Designing a minibinder for the carrier domain of fogA

The binder covers a largely helical surface, edged by loops, on the carrier domain of fogA, a highly reducing polyketide synthase from Aspergillus ruber. Every structure and effect described here comes from a prediction of the interface, not from measurement.

Target: SLNAAILRLIKKRFSNLILMPLEQIDERKALPQFGVDSMIASEFRTWFYTVFKVDIPFLDLMSAQKSLEGLAVVVEGKL

Starting binder, 94 residues: PSPAERARLERLLERLRERLEEAQEDKAEAERRLRAVRREIVLFYADNPDETEDSPGGRRLAAKLAAAEDRADIAAFKVKDTKEAIEFVKAMLQ

Co-folded model of the target and the binder:
Amino acid sequence: SLNAAILRLIKKRFSNLILMPLEQIDERKALPQFGVDSMIASEFRTWFYTVFKVDIPFLDLMSAQKSLEGLAVVVEGKL
Amino acid sequence: PSPAERARLERLLERLRERLEEAQEDKAEAERRLRAVRREIVLFYADNPDETEDSPGGRRLAAKLAAAEDRADIAAFKVKDTKEAIEFVKAMLQ
Repeated sequence: SLNAAILRLIKKRFSNLILMPLEQIDERKALPQFGVDSMIASEFRTWFYTVFKVDIPFLDLMSAQKSLEGLAVVVEGKL
Repeated sequence: PSPAERARLERLLERLRERLEEAQEDKAEAERRLRAVRREIVLFYADNPDETEDSPGGRRLAAKLAAAEDRADIAAFKVKDTKEAIEFVKAMLQ
């Protein structure tokens, strides 16, 4: 599905950003629980804009309420 | 914040400021390339007054312009985002 494809892209990028093997990434887990800092969040945000032309607000990426699964839904809704 | 947390945030802020410098340089370069493409387009149609936007040359330049515009847009977004990240870290140091 489109959502699943978006999620795969998001997980692969996140894996590279935090240097965690893809199989260890729980897409239901909030981003701050992975130890994401402002540098990583900014880099991730720019990637979302580059690939999807979707602006994910910086503070949403630092929020305890956003997971990779949630971000995939947001991206799908804005395409 | 604790003294250790403050020290960590100050180091992060310095790295973000370095990233901002780099992003601003990238934006300036993207803007220079965009201006160069715009000049190329002007010269193309001045030298080839019978060419249309649908000609092979016209289509090539339109694609080149779209790519340069996209690159400049992404560079500008990176500057905006880095500034927001800096303000976030500065707020945490308050």

Binder helix 1 lies against target M39, while helix 2 runs past target K53, Y49, R45 and F58. All mutations are in the binder, and each mutant is compared with the template, the best design so far.

1. Problem: How does the starting design respond to L16I, R19L and F77N?

Solution: The combination is predicted to be strongly deleterious. Binder L16 and R19 rest on target M39, and F77 lies against target R45, T46, Y49 and D55. The mutant has no reliable pose, perhaps partly because asparagine cannot cover the ring's broad footprint.

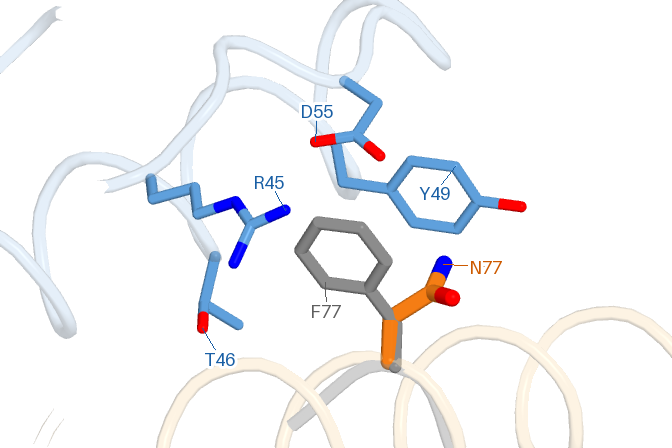
F77N overlaid on the template's pose near target R45, T46, Y49 and D55, with the old side chain gray, the new one orange and target residues blue. Here and below, any dashes link polar atoms that lie close in one sampled model; the text counts only contacts that most of the models share.

2. Problem: What happens with D81M and F88Y?

Solution: This pair is predicted to be highly deleterious. Binder D81 hydrogen-bonds to target S42 and pairs with R45, while F88 touches target F58, L59 and M62. Methionine removes a charge and tyrosine brings a hydroxyl to a greasy patch, but with no dependable pose the cause is uncertain.

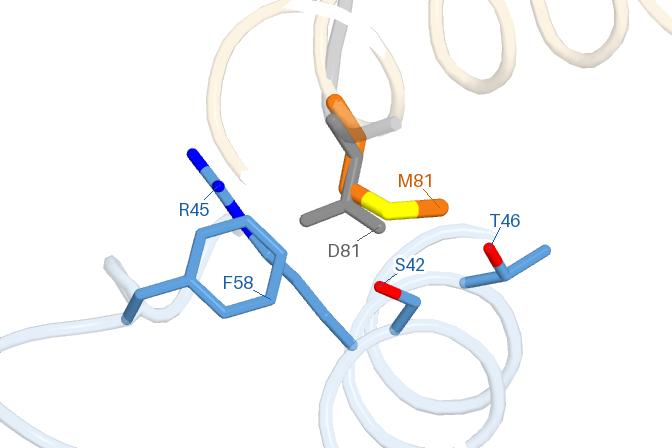
D81M beside target S42, R45, T46 and F58.

3. Problem: What follows from F77I, E84K and F88T?

Solution: The predicted effect is severely deleterious, and the model cannot place the binder with confidence. Two interface rings disappear, and lysine may repel target R45 where E84 forms a salt bridge.

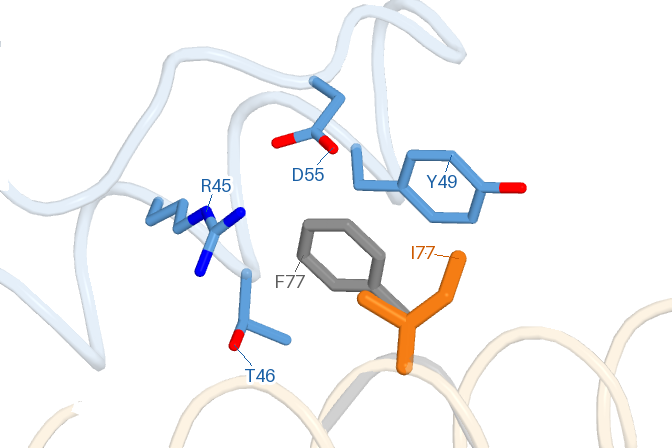
F77I overlaid on the template's pose near target R45, T46, Y49 and D55.

4. Problem: How do L16F and V89N fare?

Solution: They are predicted to be beneficial, and this mutant becomes the template. Binder L16 touches only target M39, whereas F16 also reaches S38 and S42. V89 merely grazes target S38, but N89 hydrogen-bonds to it, and binder K78 now meets target T46. Broader packing and the new bond may both help.

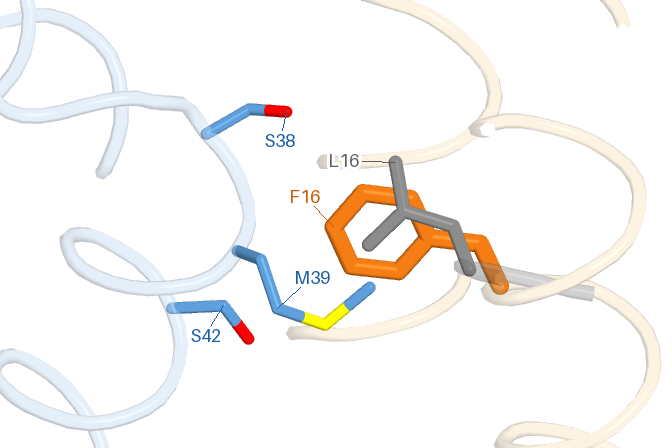
L16F beside target S38, M39 and S42.

5. Problem: What do E84Q and F88I do?

Solution: Together they are predicted to be strongly deleterious. The salt bridge from binder 84 to target R45 becomes a hydrogen bond, typically a weaker attraction. The smaller I88 keeps target F58 and L59 but loses S38 and M62.

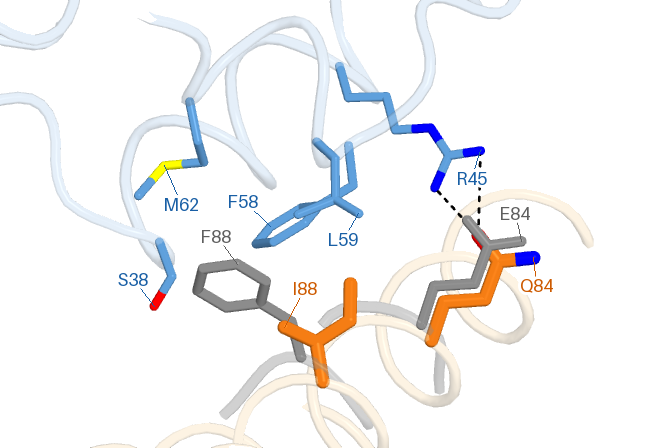
F88I and E84Q beside target S38, R45, F58, L59 and M62.

6. Problem: What is the effect of F77L with D81P?

Solution: A heavily deleterious effect is predicted, with no credible pose. Leucine replaces the ring lying on target Y49. Proline cannot reproduce the bonds to target S42 and R45, and probably distorts helix 2.

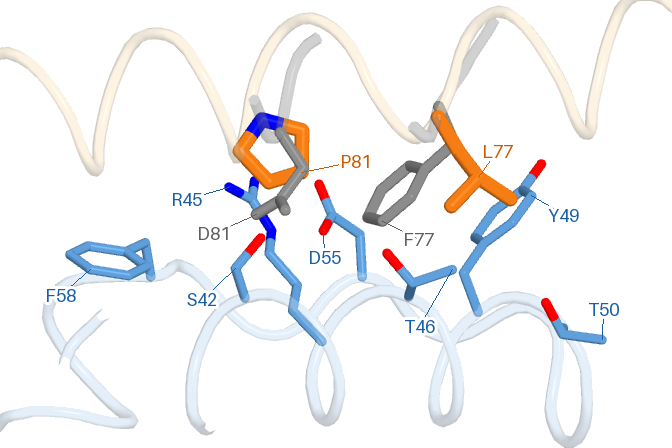
D81P and F77L near target S42, R45, T46, Y49 and F58.

7. Problem: How do F16I and E84I compare with the template?

Solution: They are predicted to be deleterious. Binder I16 keeps target S38 and M39 but loses S42, and I84 trades the salt bridge with target R45 for contact with F58. Binder K80 also parts from target D55. New contacts from binder L12 and R19 apparently fail to compensate.

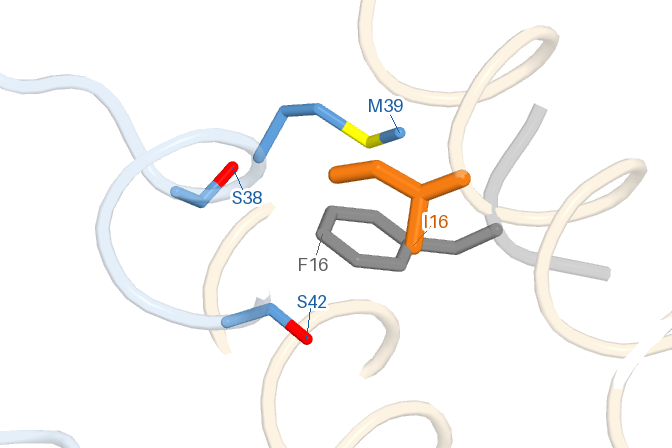
F16I beside target S38, M39 and S42.

8. Problem: What comes of F16H, F77Y and A85V?

Solution: The prediction for this trio is deleterious. Binder H16 hydrogen-bonds to target S38 but loses S42, Y77 adds hydrogen bonds to target R45 and D55, and V85 stays on target F58. Binder D81 no longer nestles against target S42 and R45, so lost packing may outweigh the added bonds.

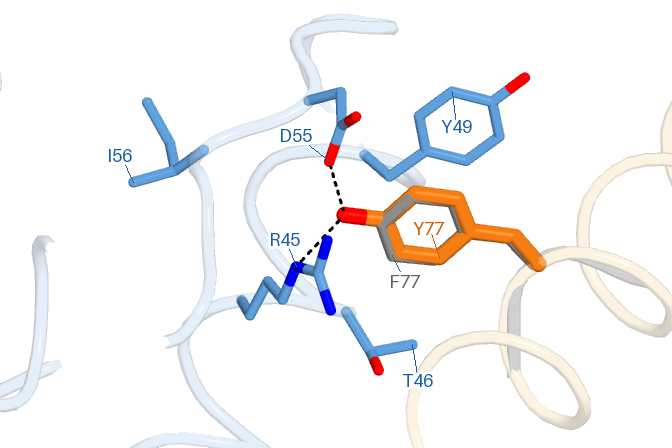
F77Y beside target R45, T46, Y49, D55 and I56.

9. Problem: What happens with D81N and F88W?

Solution: The pair is predicted to be beneficial and is carried forward. Binder N81 gives up the salt bridge but hydrogen-bonds to target S42, R45 and T46, as an amide can both donate and accept. W88 keeps target S38, F58 and M62, though not L59. Either the polar network or the larger ring could explain the gain.

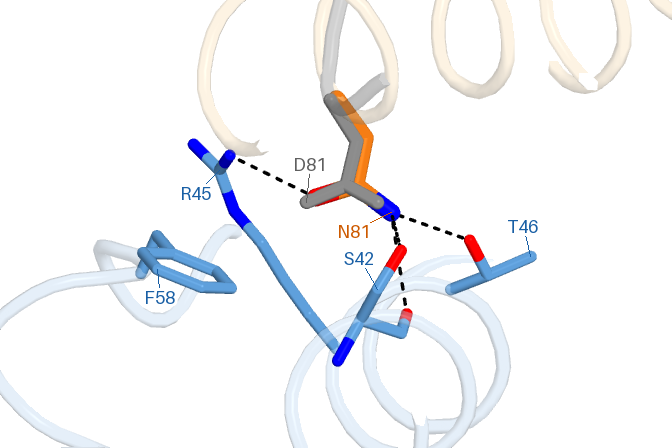
D81N beside target S42, R45, T46 and F58.

10. Problem: What do R15V and E84Y bring?

Solution: Their predicted effect is deleterious. Binder V15 still touches target M39, and R8 gains a salt bridge with target D37. Y84 leans on target F58 instead of pairing with R45, which again suggests that the acid matters.

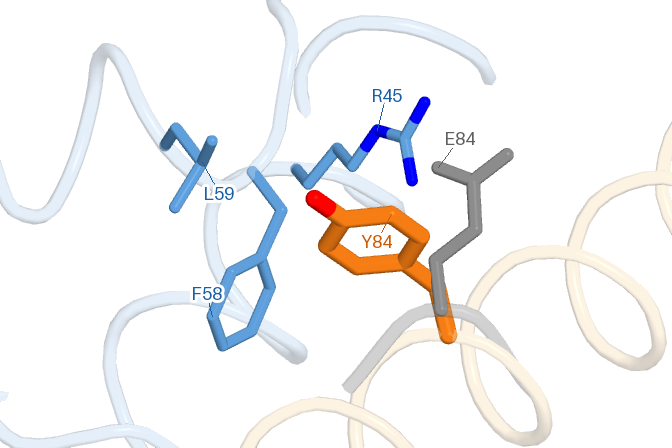
E84Y beside target R45, F58 and L59.

11. Problem: How do D73Y, K78S and W88V fare?

Solution: They are predicted to be severely deleterious, leaving the binder's placement unresolved. In the template, D73 engages target Y49 and K53, K78 touches T46, and W88 covers F58 and M62. Shrinking that ring to valine is one plausible cause.

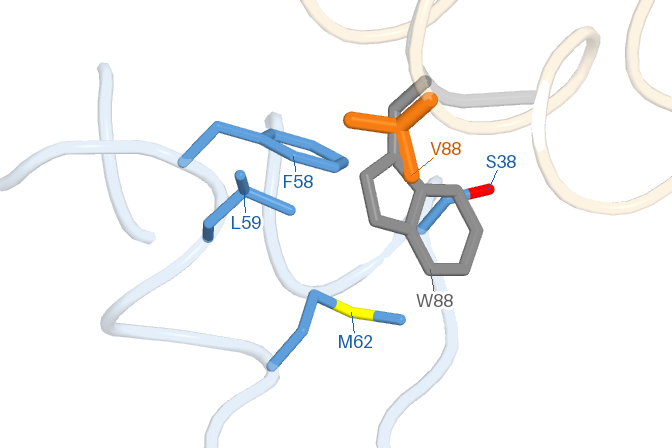
W88V near target S38, F58, L59 and M62.

12. Problem: What results from F77Y with N89Q?

Solution: This mutant is predicted to be deleterious. Binder Y77 keeps the ring's contacts and adds hydrogen bonds to target R45 and D55, while Q89, like N89, bonds to target S38. These contacts do not explain the decline.

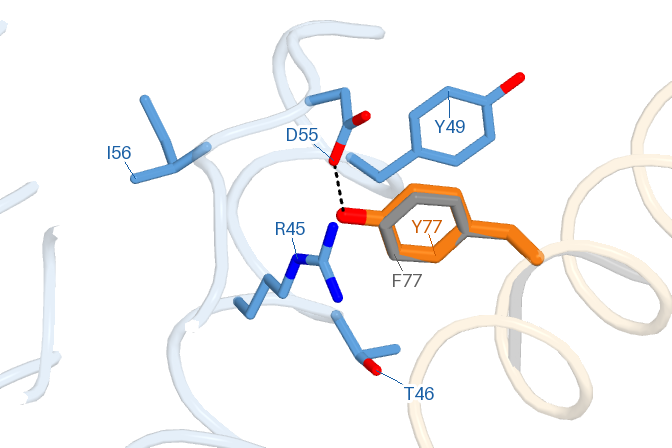
F77Y beside target R45, T46, Y49, D55 and I56.

13. Problem: What is the effect of F16H and W88M?

Solution: The two are predicted to be strongly deleterious. Binder H16 bonds to target S38 but loses S42. M88 touches target F58, L59 and M62 but loses S38. A polar ring and a flexible chain may pack less snugly than the large aromatics they replace.

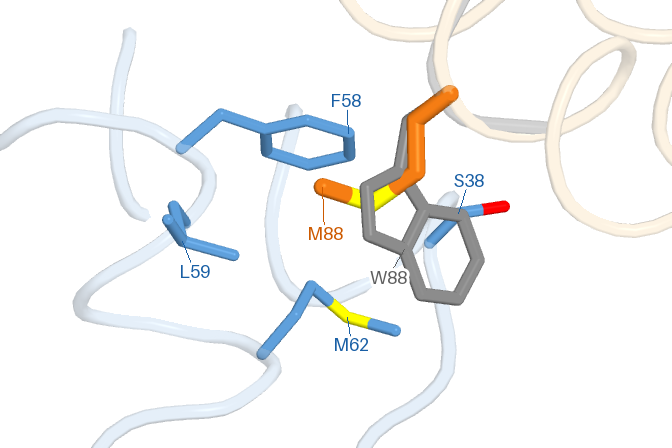
W88M beside target S38, F58, L59 and M62.

14. Problem: What do R15W and D73S do?

Solution: They are predicted to be neutral, so the template stays. Binder W15 remains on target M39, and S73 keeps the hydrogen bond to target Y49 but loses the salt bridge with K53. Binder R19 loses target M39 and E43, while R8 gains D37 and I74 gains Y49. These shifts may roughly cancel.

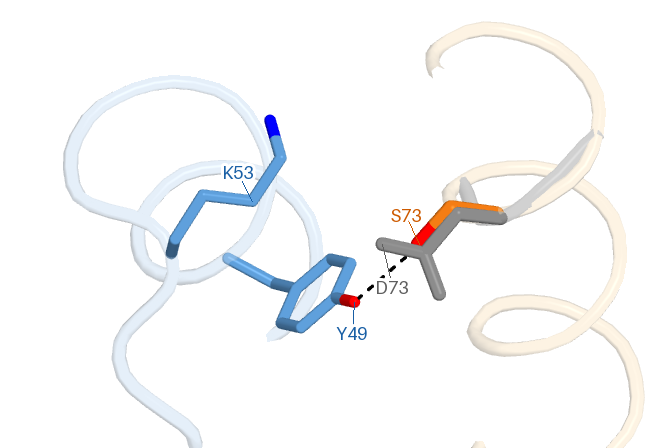
D73S beside target Y49 and K53.

15. Problem: What follows from R15E, F77Y and N81V?

Solution: The set is predicted to be beneficial and forms the new template. Binder E15 stays on target M39, and Y77 adds a hydrogen bond to target D55. V81 exchanges hydrogen bonds for packing against target S42, R45 and F58. Binder R8 pairs with target D37 and E84 reaches F58, although W88 leaves S38. F77Y also appears in mutants 8 and 12, so its value may depend on the accompanying mutations.

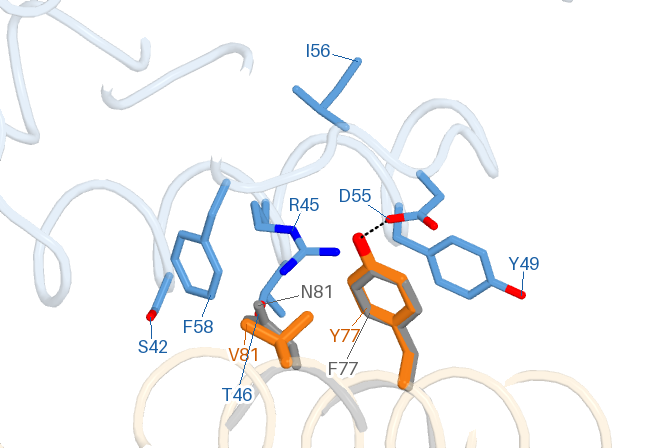
F77Y and N81V beside target S42, R45, T46, Y49, D55 and F58.

16. Problem: How do L12I, F16Y and I74V fare?

Solution: A strongly deleterious effect is predicted. Binder I12 only brushes target M39, Y16 bonds to target S38 and M39 but loses S42, and V74 still meets target T50. Binder R8 and K78 lose target D37 and T46. Looser packing may be responsible.

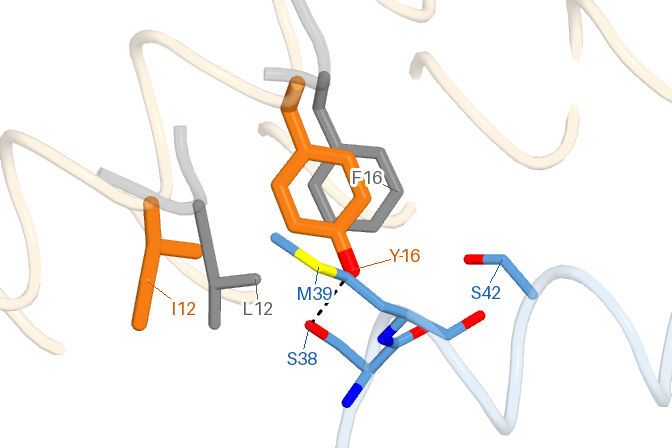
F16Y and L12I beside target S38, M39 and S42.

17. Problem: What happens with K80Q and A85G?

Solution: The predicted effect is neutral, and neither is kept. Binder Q80 sheds both a salt bridge with target D55 and a like-charge approach to R45, possibly an even trade. G85 hardly reaches target F58. Binder L12 and E15 lose target M39, and Y77 loses its packing on R45, with little apparent cost.

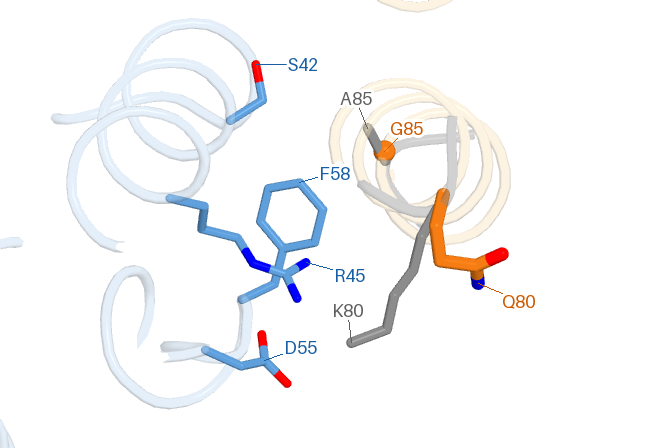
K80Q and A85G beside target S42, R45, D55 and F58.

The best design is mutant 15, which carries R15E, L16F, F77Y, D81V, F88W and V89N. It is predicted to be far better than the start, with a confidently modelled interface.

Final binder: PSPAERARLERLLEEFRERLEEAQEDKAEAERRLRAVRREIVLFYADNPDETEDSPGGRRLAAKLAAAEDRADIAAYKVKVTKEAIEWNKAMLQ

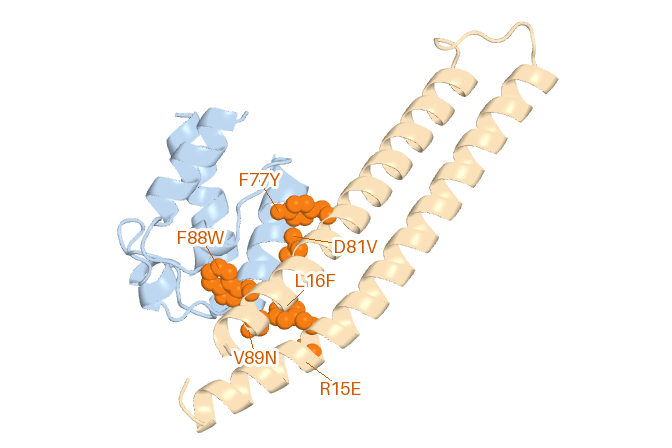
The final complex, with the target pale blue, the binder pale orange and side chains that differ from the start as orange spheres.

What does this target want? No mutation is tested alone, so each preference is an inference. The predictions favor aromatic rings at three binder positions: phenylalanine at 16 over target S38, M39 and S42; phenylalanine or tyrosine at 77 against target Y49; and tryptophan or phenylalanine at 88 on target F58, L59 and M62. They also favor glutamate at 84 opposite target R45, asparagine at 89 beside target S38, and a compact valine or asparagine at 81. Binder positions 15, 73, 80 and 85 appear more tolerant. The predictions argue against non-aromatic residues at 77 or 88, losing the acid at 84, methionine or proline at 81, and trading packing at 16 for hydrogen bonds.